# Sequence changes in a minibinder against a Thermus N-acetyltransferase

The target was an N-acetyltransferase from Thermus.

Target sequence: MLSPVVRPATLKDLPWMVAVLDQPYFRAYGLTPESARRLLERALREGEVYGAGEPLKALAWYCPKGGFGQGYLRLLAVAEGAQGQGLGTALMSFLLPRGLRFVLAEKENTKALAFYGRFGFQVAGELPGFVRPERTEVILWRP

Starting binder sequence: MSIYDAAAAYIKRNKDRAPQDIFNELMGRYRQLYDSAKNPEVKEILAGEGRKLWVAHVKRSLKEEFGVDVN

Structure prediction before any mutation:
């Protein structure tokens, strides 16, 4: 079965990526279009951003040493309306052999936990009230 | 978002507190994470390189926000 194309993102993709992250969920963490642009510009210069789809419909921000000295998926976002097309799976399949070991997810986000579980991630620790006071995050880890 | 992003955000929203108190709180939260980890390999990662990077990150973030060094 053919997977969606995954490639490094470039500065040409930046306006699209800023727009994808302009959502209520990310705004709740204090992300604005301006701060997203600055963060993504730096991440792009460091080669840490990948996109999936033609045209791009999903992005991943992957830090090879961002999780306790190991590979960390810092952000995975699929454009509104593009879910269910294997884009997240394509990004995970690309990143796992490149050392992805850790990801953070909300404890009650059963859809995300199930998604990462398909790739062998397991709940490996908890962070009550750390990211947001009313939420518990779990660290997911893959051996 | 990463645990390091969360720590930086915590520091920014708690600028009315003494930086040493913030440091101690963030070390305590890291200890809670460590205590919650049941897998021995994960505990080893958290206790080793993970802890060194956490301490360095928190100190760097406090230096950036307050202009001071903590211990």
């Amino acid at each position: 079965m053919l997977s969606p194309v995954v490639r490094p993102a470039t500065l040409k993709d930046l306006p699209w990526m800023v727009a994808v992250l302009d959502q209520p969920y990310f705004r709740a963490y204090g992300l604005t279009p301006e701060s997203a642009r600055r963060l993504l510009e730096r991440a792009l210069r460091e080669g840490e951003v990948y996109g999936a789809g033609e045209p791009l419909k999903a992005l991943a921000w992957y830090c090879p040493k961002g999780g306790f000295g190991q590979g960390y998926l810092r952000l995975l976002a699929v454009a509104e309306g593009a879910q269910g097309q294997g884009l997240g799976t394509a990004l995970m399949s690309f990143l796992l052999p490149r050392g992805l070991r850790f990801v953070l997810a909300e404890k009650e986000n059963t859809k995300a936990l199930a998604f990462y579980g398909r790739f062998g991630f397991q709940v490996a620790g908890e962070l009550p009230g750390f990211v947001r006071p009313e939420r518990t995050e779990v660290i997911l880890w893959r051996p | 978002m990463s645990i390091y992003d969360a720590a930086a955000a915590y520091i920014k929203r708690n600028k009315d507190r003494a930086p040493q108190d913030i440091f101690n709180e963030l070390m305590g939260r890291y200890r809670q994470l460590y205590d919650s980890a049941k897998n021995p390999e994960v505990k080893e990662i958290l206790a080793g390189e993970g802890r060194k990077l956490w301490v360095a990150h928190v100190k760097r973030s406090l230096k950036e926000e307050f202009g001071v060094d903590v211990n």

All structures and binding effects described here were computed predictions rather than measurements.

## 1. L33A and I45F

Together, L33A and I45F seemed to diminish predicted affinity greatly, so the starting design remained the parent sequence. L33, in the binder's second helix, had nestled among target F68, G125, L127 and I139, while I45, in its third, lay against target Q70 and F102. The mutant could not be placed reliably on the target. Alanine may have left a hollow, or phenylalanine may have crowded its neighbors.

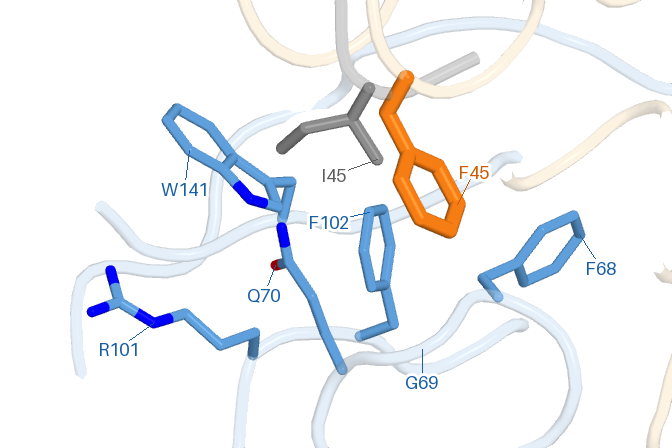
I45F beside target Q70 and F102, with the old side chain gray, the new one orange and target residues blue. Dashes in these pictures mark polar contacts in a single prediction; a bond that most other predictions lack is treated as absent in the text.

## 2. M1I and L33F

When M1I and L33F were put into the binder, predicted affinity fell, and both were dropped. At the binder's N-terminus, I1 kept the backbone hydrogen bonds to target Y72 and R74 and added contact with target Y29. F33 met the same target residues as leucine had, but binder I3 lost target L127 and binder L26 lost target F130. The larger ring may have nudged the surrounding surfaces apart, although M1I could have contributed.

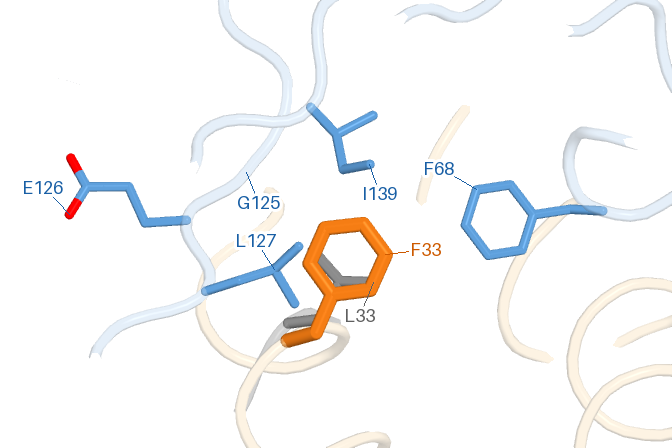
L33F among target F68, G125, L127 and I139.

## 3. A37S and W54F

Versus the parent sequence, the mutant with A37S and W54F was predicted to bind better. In the loop after the binder's second helix, A37 had only grazed target A124, whereas serine formed a hydrogen bond to that residue's backbone. A small hydroxyl can reach a backbone polar group while adding little bulk.

In the third helix, W54 had rested against target F130, which the smaller F54 scarcely reached. The new hydrogen bond offered the easier explanation, but neither change was tested alone. Both entered the parent sequence.

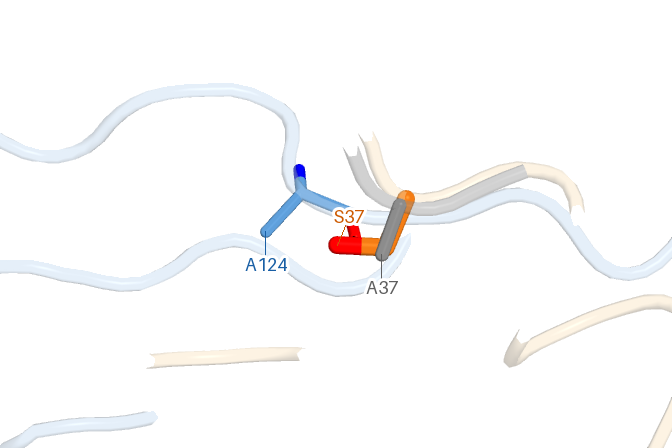
A37S beside target A124.

## 4. Y10F and R29F

Following Y10F and R29F, the target was expected to be bound about as well as by the parent sequence, which was retained. Position 10, in the binder's first helix, only brushed target F130 with either ring. In the second helix, R29 had lain against target F130 and hydrogen-bonded to the backbone of target P128 and G129. F29 gave up those bonds but sat against target G129 and F130, so nonpolar contact may have compensated. Binder I3 also shifted from target L127 to L104.

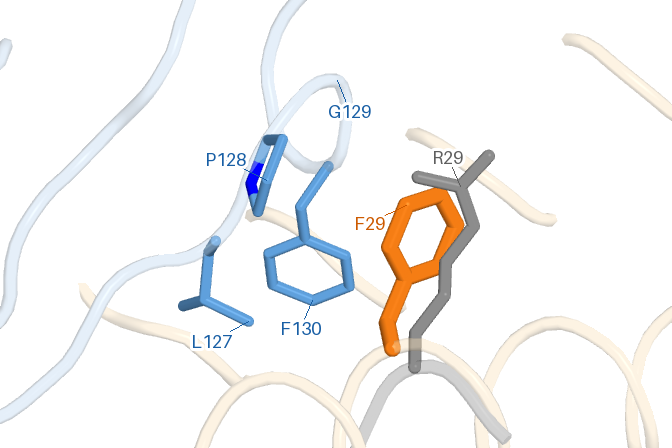
R29F near target P128, G129 and F130.

## 5. D5Y and L53N

D5Y and L53N were tried, and modelled binding dropped, so neither was kept. D5, in the binder's first helix, had touched target Y29 and formed a salt bridge with target R74. Tyrosine contacted target Y29 and L39 instead, leaving R74 to binder S2. In the third helix, L53 had covered target F68, which the polar asparagine hardly met. Either loss could have mattered, and the added contacts apparently did not make up the difference.

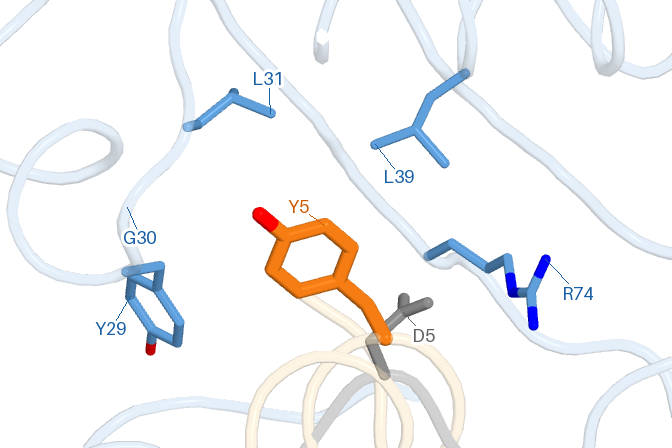
D5Y near target Y29, L39 and R74.

## 6. R13I and I45D

Predicted binding after R13I and I45D was sharply reduced, and the parent sequence stood. R13, in the binder's first helix, had hydrogen-bonded to the backbone of target F130 and V131, which an isoleucine side chain cannot do. Binder I45 had leaned on target F102, whereas aspartate made only glancing contact and brought a charge to a largely aromatic patch. Binder L33 also lost target F68. Both changes plausibly did harm.

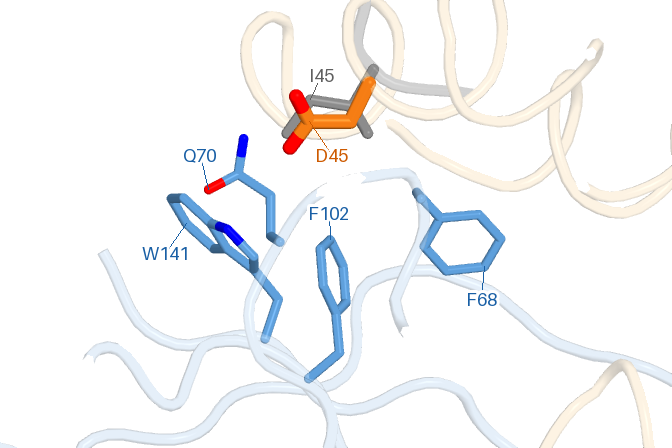
I45D near target F68, Q70, F102 and W141.

## 7. S2W and Y30L

S2W with Y30L appeared to diminish computed affinity, and the pair was set aside. In the binder's N-terminal loop, W2 kept serine's contact with target Y72, reached target R74 and hydrogen-bonded to the backbone of target G66. In the second helix, however, L30 largely lost tyrosine's contact with target F68. Among other shifts, binder R29 no longer lay against target F130. A richer set of contacts at one position did not ensure a better design overall.

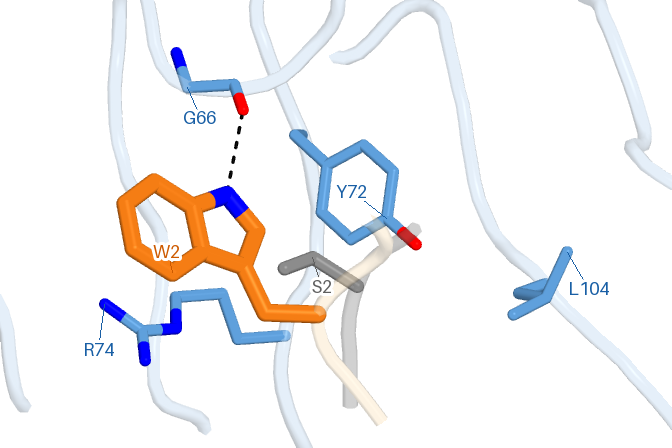
S2W near target G66, Y72 and R74.

## 8. D5Y and Y30F

When D5Y and Y30F went into the binder, predicted affinity fell steeply, and neither was carried forward. Y5 kept contact with target Y29 but lost the salt bridge to target R74, while F30 still rested on target F68. Losing touch with R74 may have hurt, as may removing the hydroxyl of binder Y30, but the contacts did not explain so large a fall.

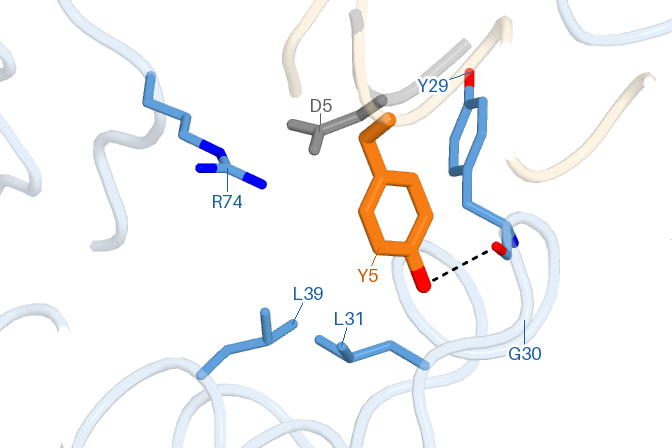
D5Y with target Y29, L31, L39 and R74.

## 9. Y4Q and E41K

Compared with the parent sequence, the mutant with Y4Q and E41K was predicted to bind about equally well, and it was not adopted. Y4, in the binder's first helix, had hydrogen-bonded to the backbone of target F68, whereas glutamine merely skimmed target G66. In the third helix, position 41 stayed against target W141 despite the reversed charge, perhaps because both glutamate and lysine offer methylene groups to the ring. Binder F54 also gained contact with target F130.

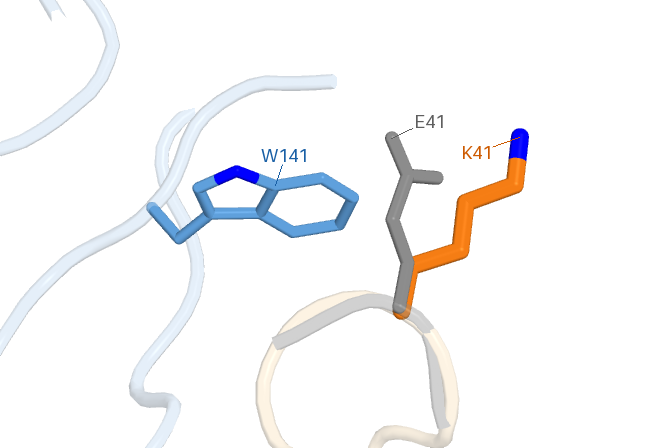
E41K beside target W141.

## 10. D5F and N39D

Following D5F and N39D, the target was expected to be held about as well as before, and the parent sequence stayed. Binder F5 lost the salt bridge but lay against target Y29, W61 and R74. Nearby, binder M1 gained contacts with target Y25, L75 and L104, while binder S2 lost target Y72. In the loop before the third helix, D39 met target W141 as asparagine had. The salt bridge therefore seemed replaceable, possibly because this ring, unlike tyrosine, stayed against R74.

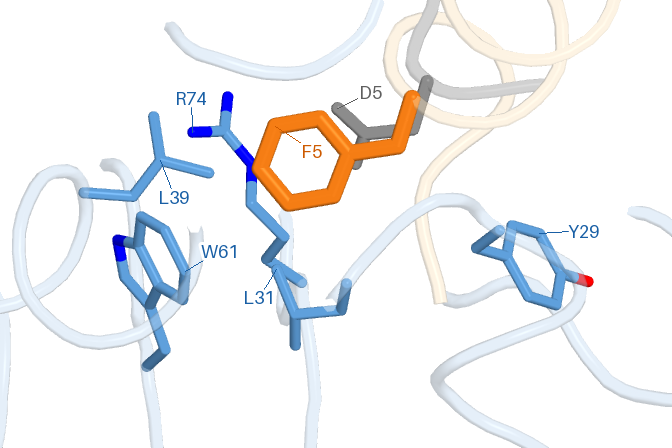
D5F near target Y29, W61 and R74.

## 11. D5W and L33Y

D5W and L33Y were tried, and modelled binding dropped severely, so both were discarded. No dependable bound arrangement emerged to show what replaced the salt bridge from binder D5 to target R74, or the fit of binder L33 between target F68, L127 and I139. Tyrosine may have been too bulky or polar for that site, though tryptophan could also have interfered.

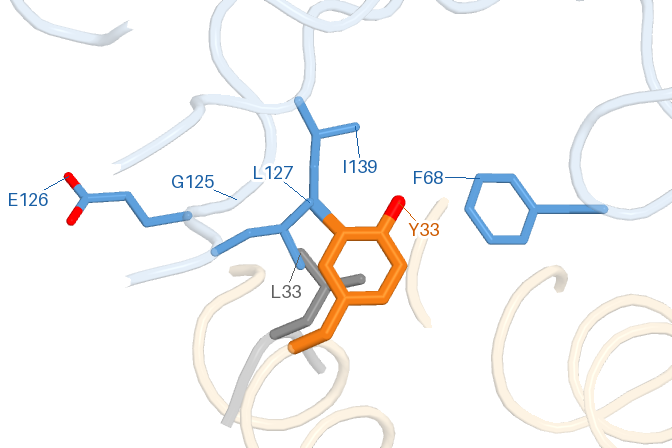
L33Y among target F68, L127 and I139.

## 12. A7F and F54Y

Computed binding after A7F and F54Y was reduced, leaving the parent sequence in place. In the binder's first helix, A7 had hardly reached target F130, whereas F7 pressed against both target L127 and F130. Binder I3 lost those same partners, suggesting that the ring displaced a neighbor from its site. In the third helix, Y54 lost even the faint contact that phenylalanine had made with target F130.

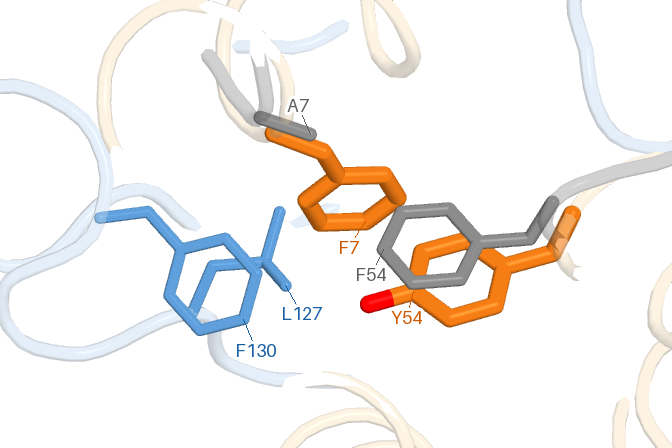
A7F and F54Y with target L127 and F130.

## 13. L33Y and G50L

L33Y with G50L seemed to diminish predicted affinity greatly, and neither was kept. The binder's placement was too uncertain for new contacts to be read. G50, in its third helix, had sat just within reach of target F68, which binder L33 also contacted. Enlarging both may have left too little room for that ring.

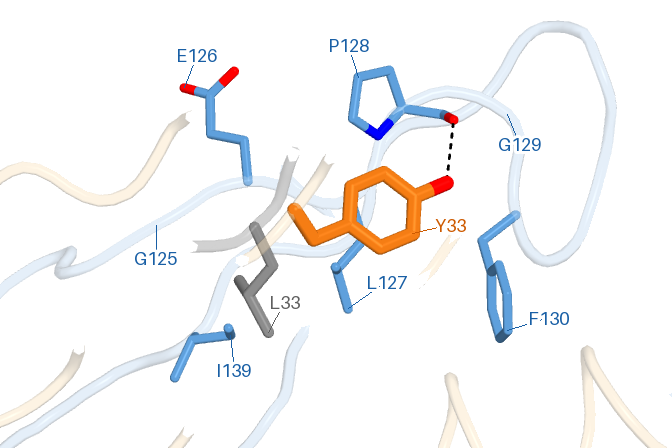
L33Y near target G125, L127, F130 and I139.

## 14. M1E and S36N

When M1E and S36N were introduced, predicted affinity fell far below that of the parent sequence, which was retained. Binder E1 preserved the backbone hydrogen bonds to target Y72 and R74, but lost methionine's contacts with target F26 and Y29 and placed a negative charge near target E137. In the second helix, N36 hydrogen-bonded to the backbone of target E126 just as serine had. Repulsion and lost nonpolar contact at position 1 were plausible causes, although S36N could not be excluded.

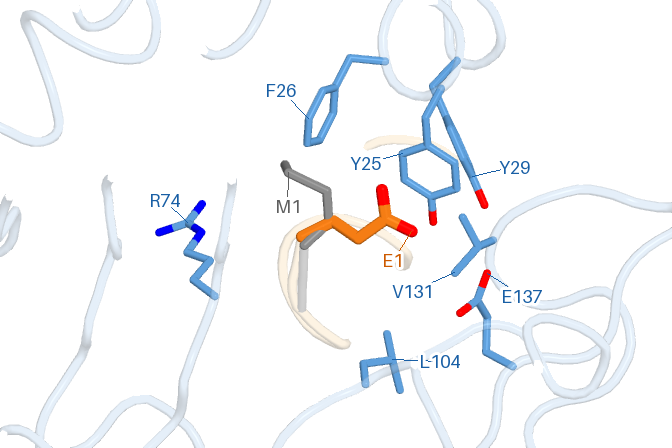
M1E near target F26, Y29, R74 and E137.

## 15. R29K and L33W

Versus the parent sequence, the mutant with R29K and L33W was predicted to bind far worse, and it was rejected. Binder K29 stayed against target F130 but lacked arginine's hydrogen bonds to the backbone of target P128 and G129. Binder W33 touched target L127 and F130, abandoning target F68, G125 and I139. The indole apparently did not fit where leucine had, and the lost bonds may have added to the cost.

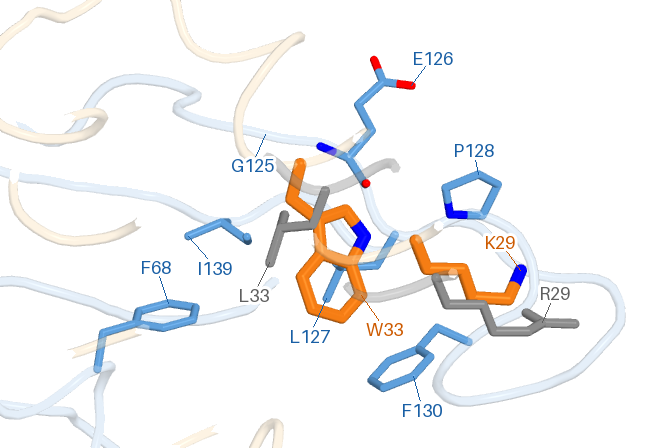
L33W and R29K near target F68, L127, P128 and F130.

## 16. Y10F and S61V

Following Y10F and S61V, the target was predicted to be bound better than by the parent sequence, and both changes were adopted. Binder F10 still only brushed target F130, and position 61, in the third helix, had no lasting target contact as either serine or valine. Elsewhere, binder I45 gained target F68 and binder L46 gained target I139, while binder M1 lost its hydrogen bond to target Y72 and binder I3 lost target F130.

Direct contacts did not explain the gain. The more hydrophobic side chains may have adjusted how the binder's helices sat together.

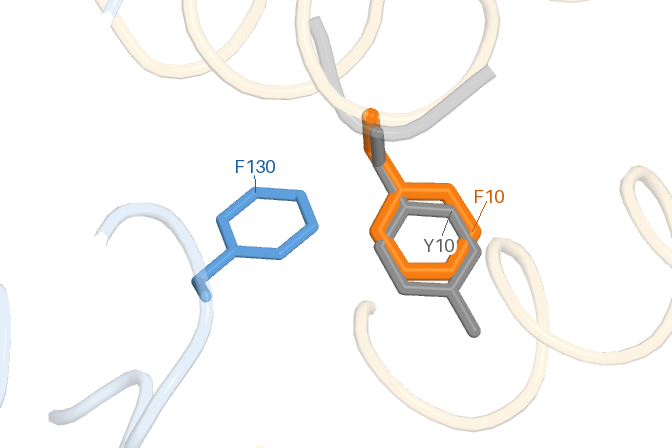
Y10F beside target F130.

## What the predictions favored

The best design overall carried Y10F, A37S, W54F and S61V. It was predicted to bind better than the starting design, and its interface was modelled with confidence.

Final binder sequence: MSIYDAAAAFIKRNKDRAPQDIFNELMGRYRQLYDSSKNPEVKEILAGEGRKLFVAHVKRVLKEEFGVDVN

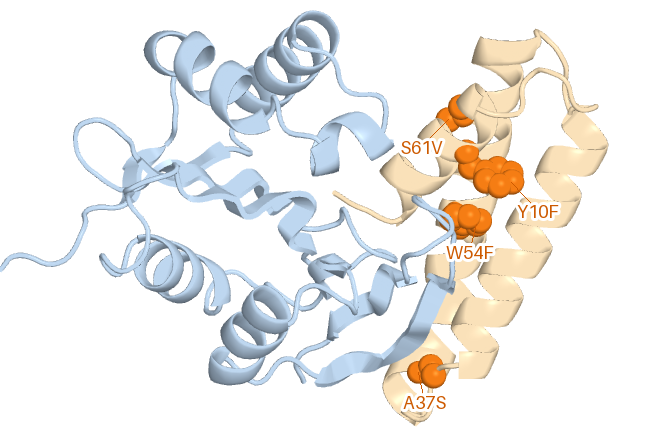
The whole final complex, with the target pale blue, the binder pale orange and side chains that differ from the start as orange spheres.

Because changes came in pairs, preferences at single positions remained inferences. The predictions most consistently favored leucine at binder position 33, between target F68, L127 and I139, since every mutant with alanine or an aromatic residue there fared worse. Binder I45, L46 and L53 completed the aliphatic cover around target F68, while binder V42 lay against target W141 and binder L26 against target F130. At the N-terminus, the favored design kept hydrophobic M1 against target F26 and Y29, and I3 against target F68 and L127.

Around this core, the predictions favored hydrogen bonds to the target backbone, from arginine at binder positions 13 and 29 and serine at 36 and 37, along with a salt bridge from binder D5 to target R74. In the pairs tested, they also tolerated phenylalanine at 5 or 29, glutamine at 4, aspartate at 39 and lysine at 41. Binder F10, F54 and V61 accompanied gains despite little or no target contact.

The predictions disfavored mutants with a negative charge at binder position 1 or 45, asparagine at 53, tyrosine or tryptophan at 5, a replacement for Y30, or added bulk at 2, 7, 45, 50 and especially 33.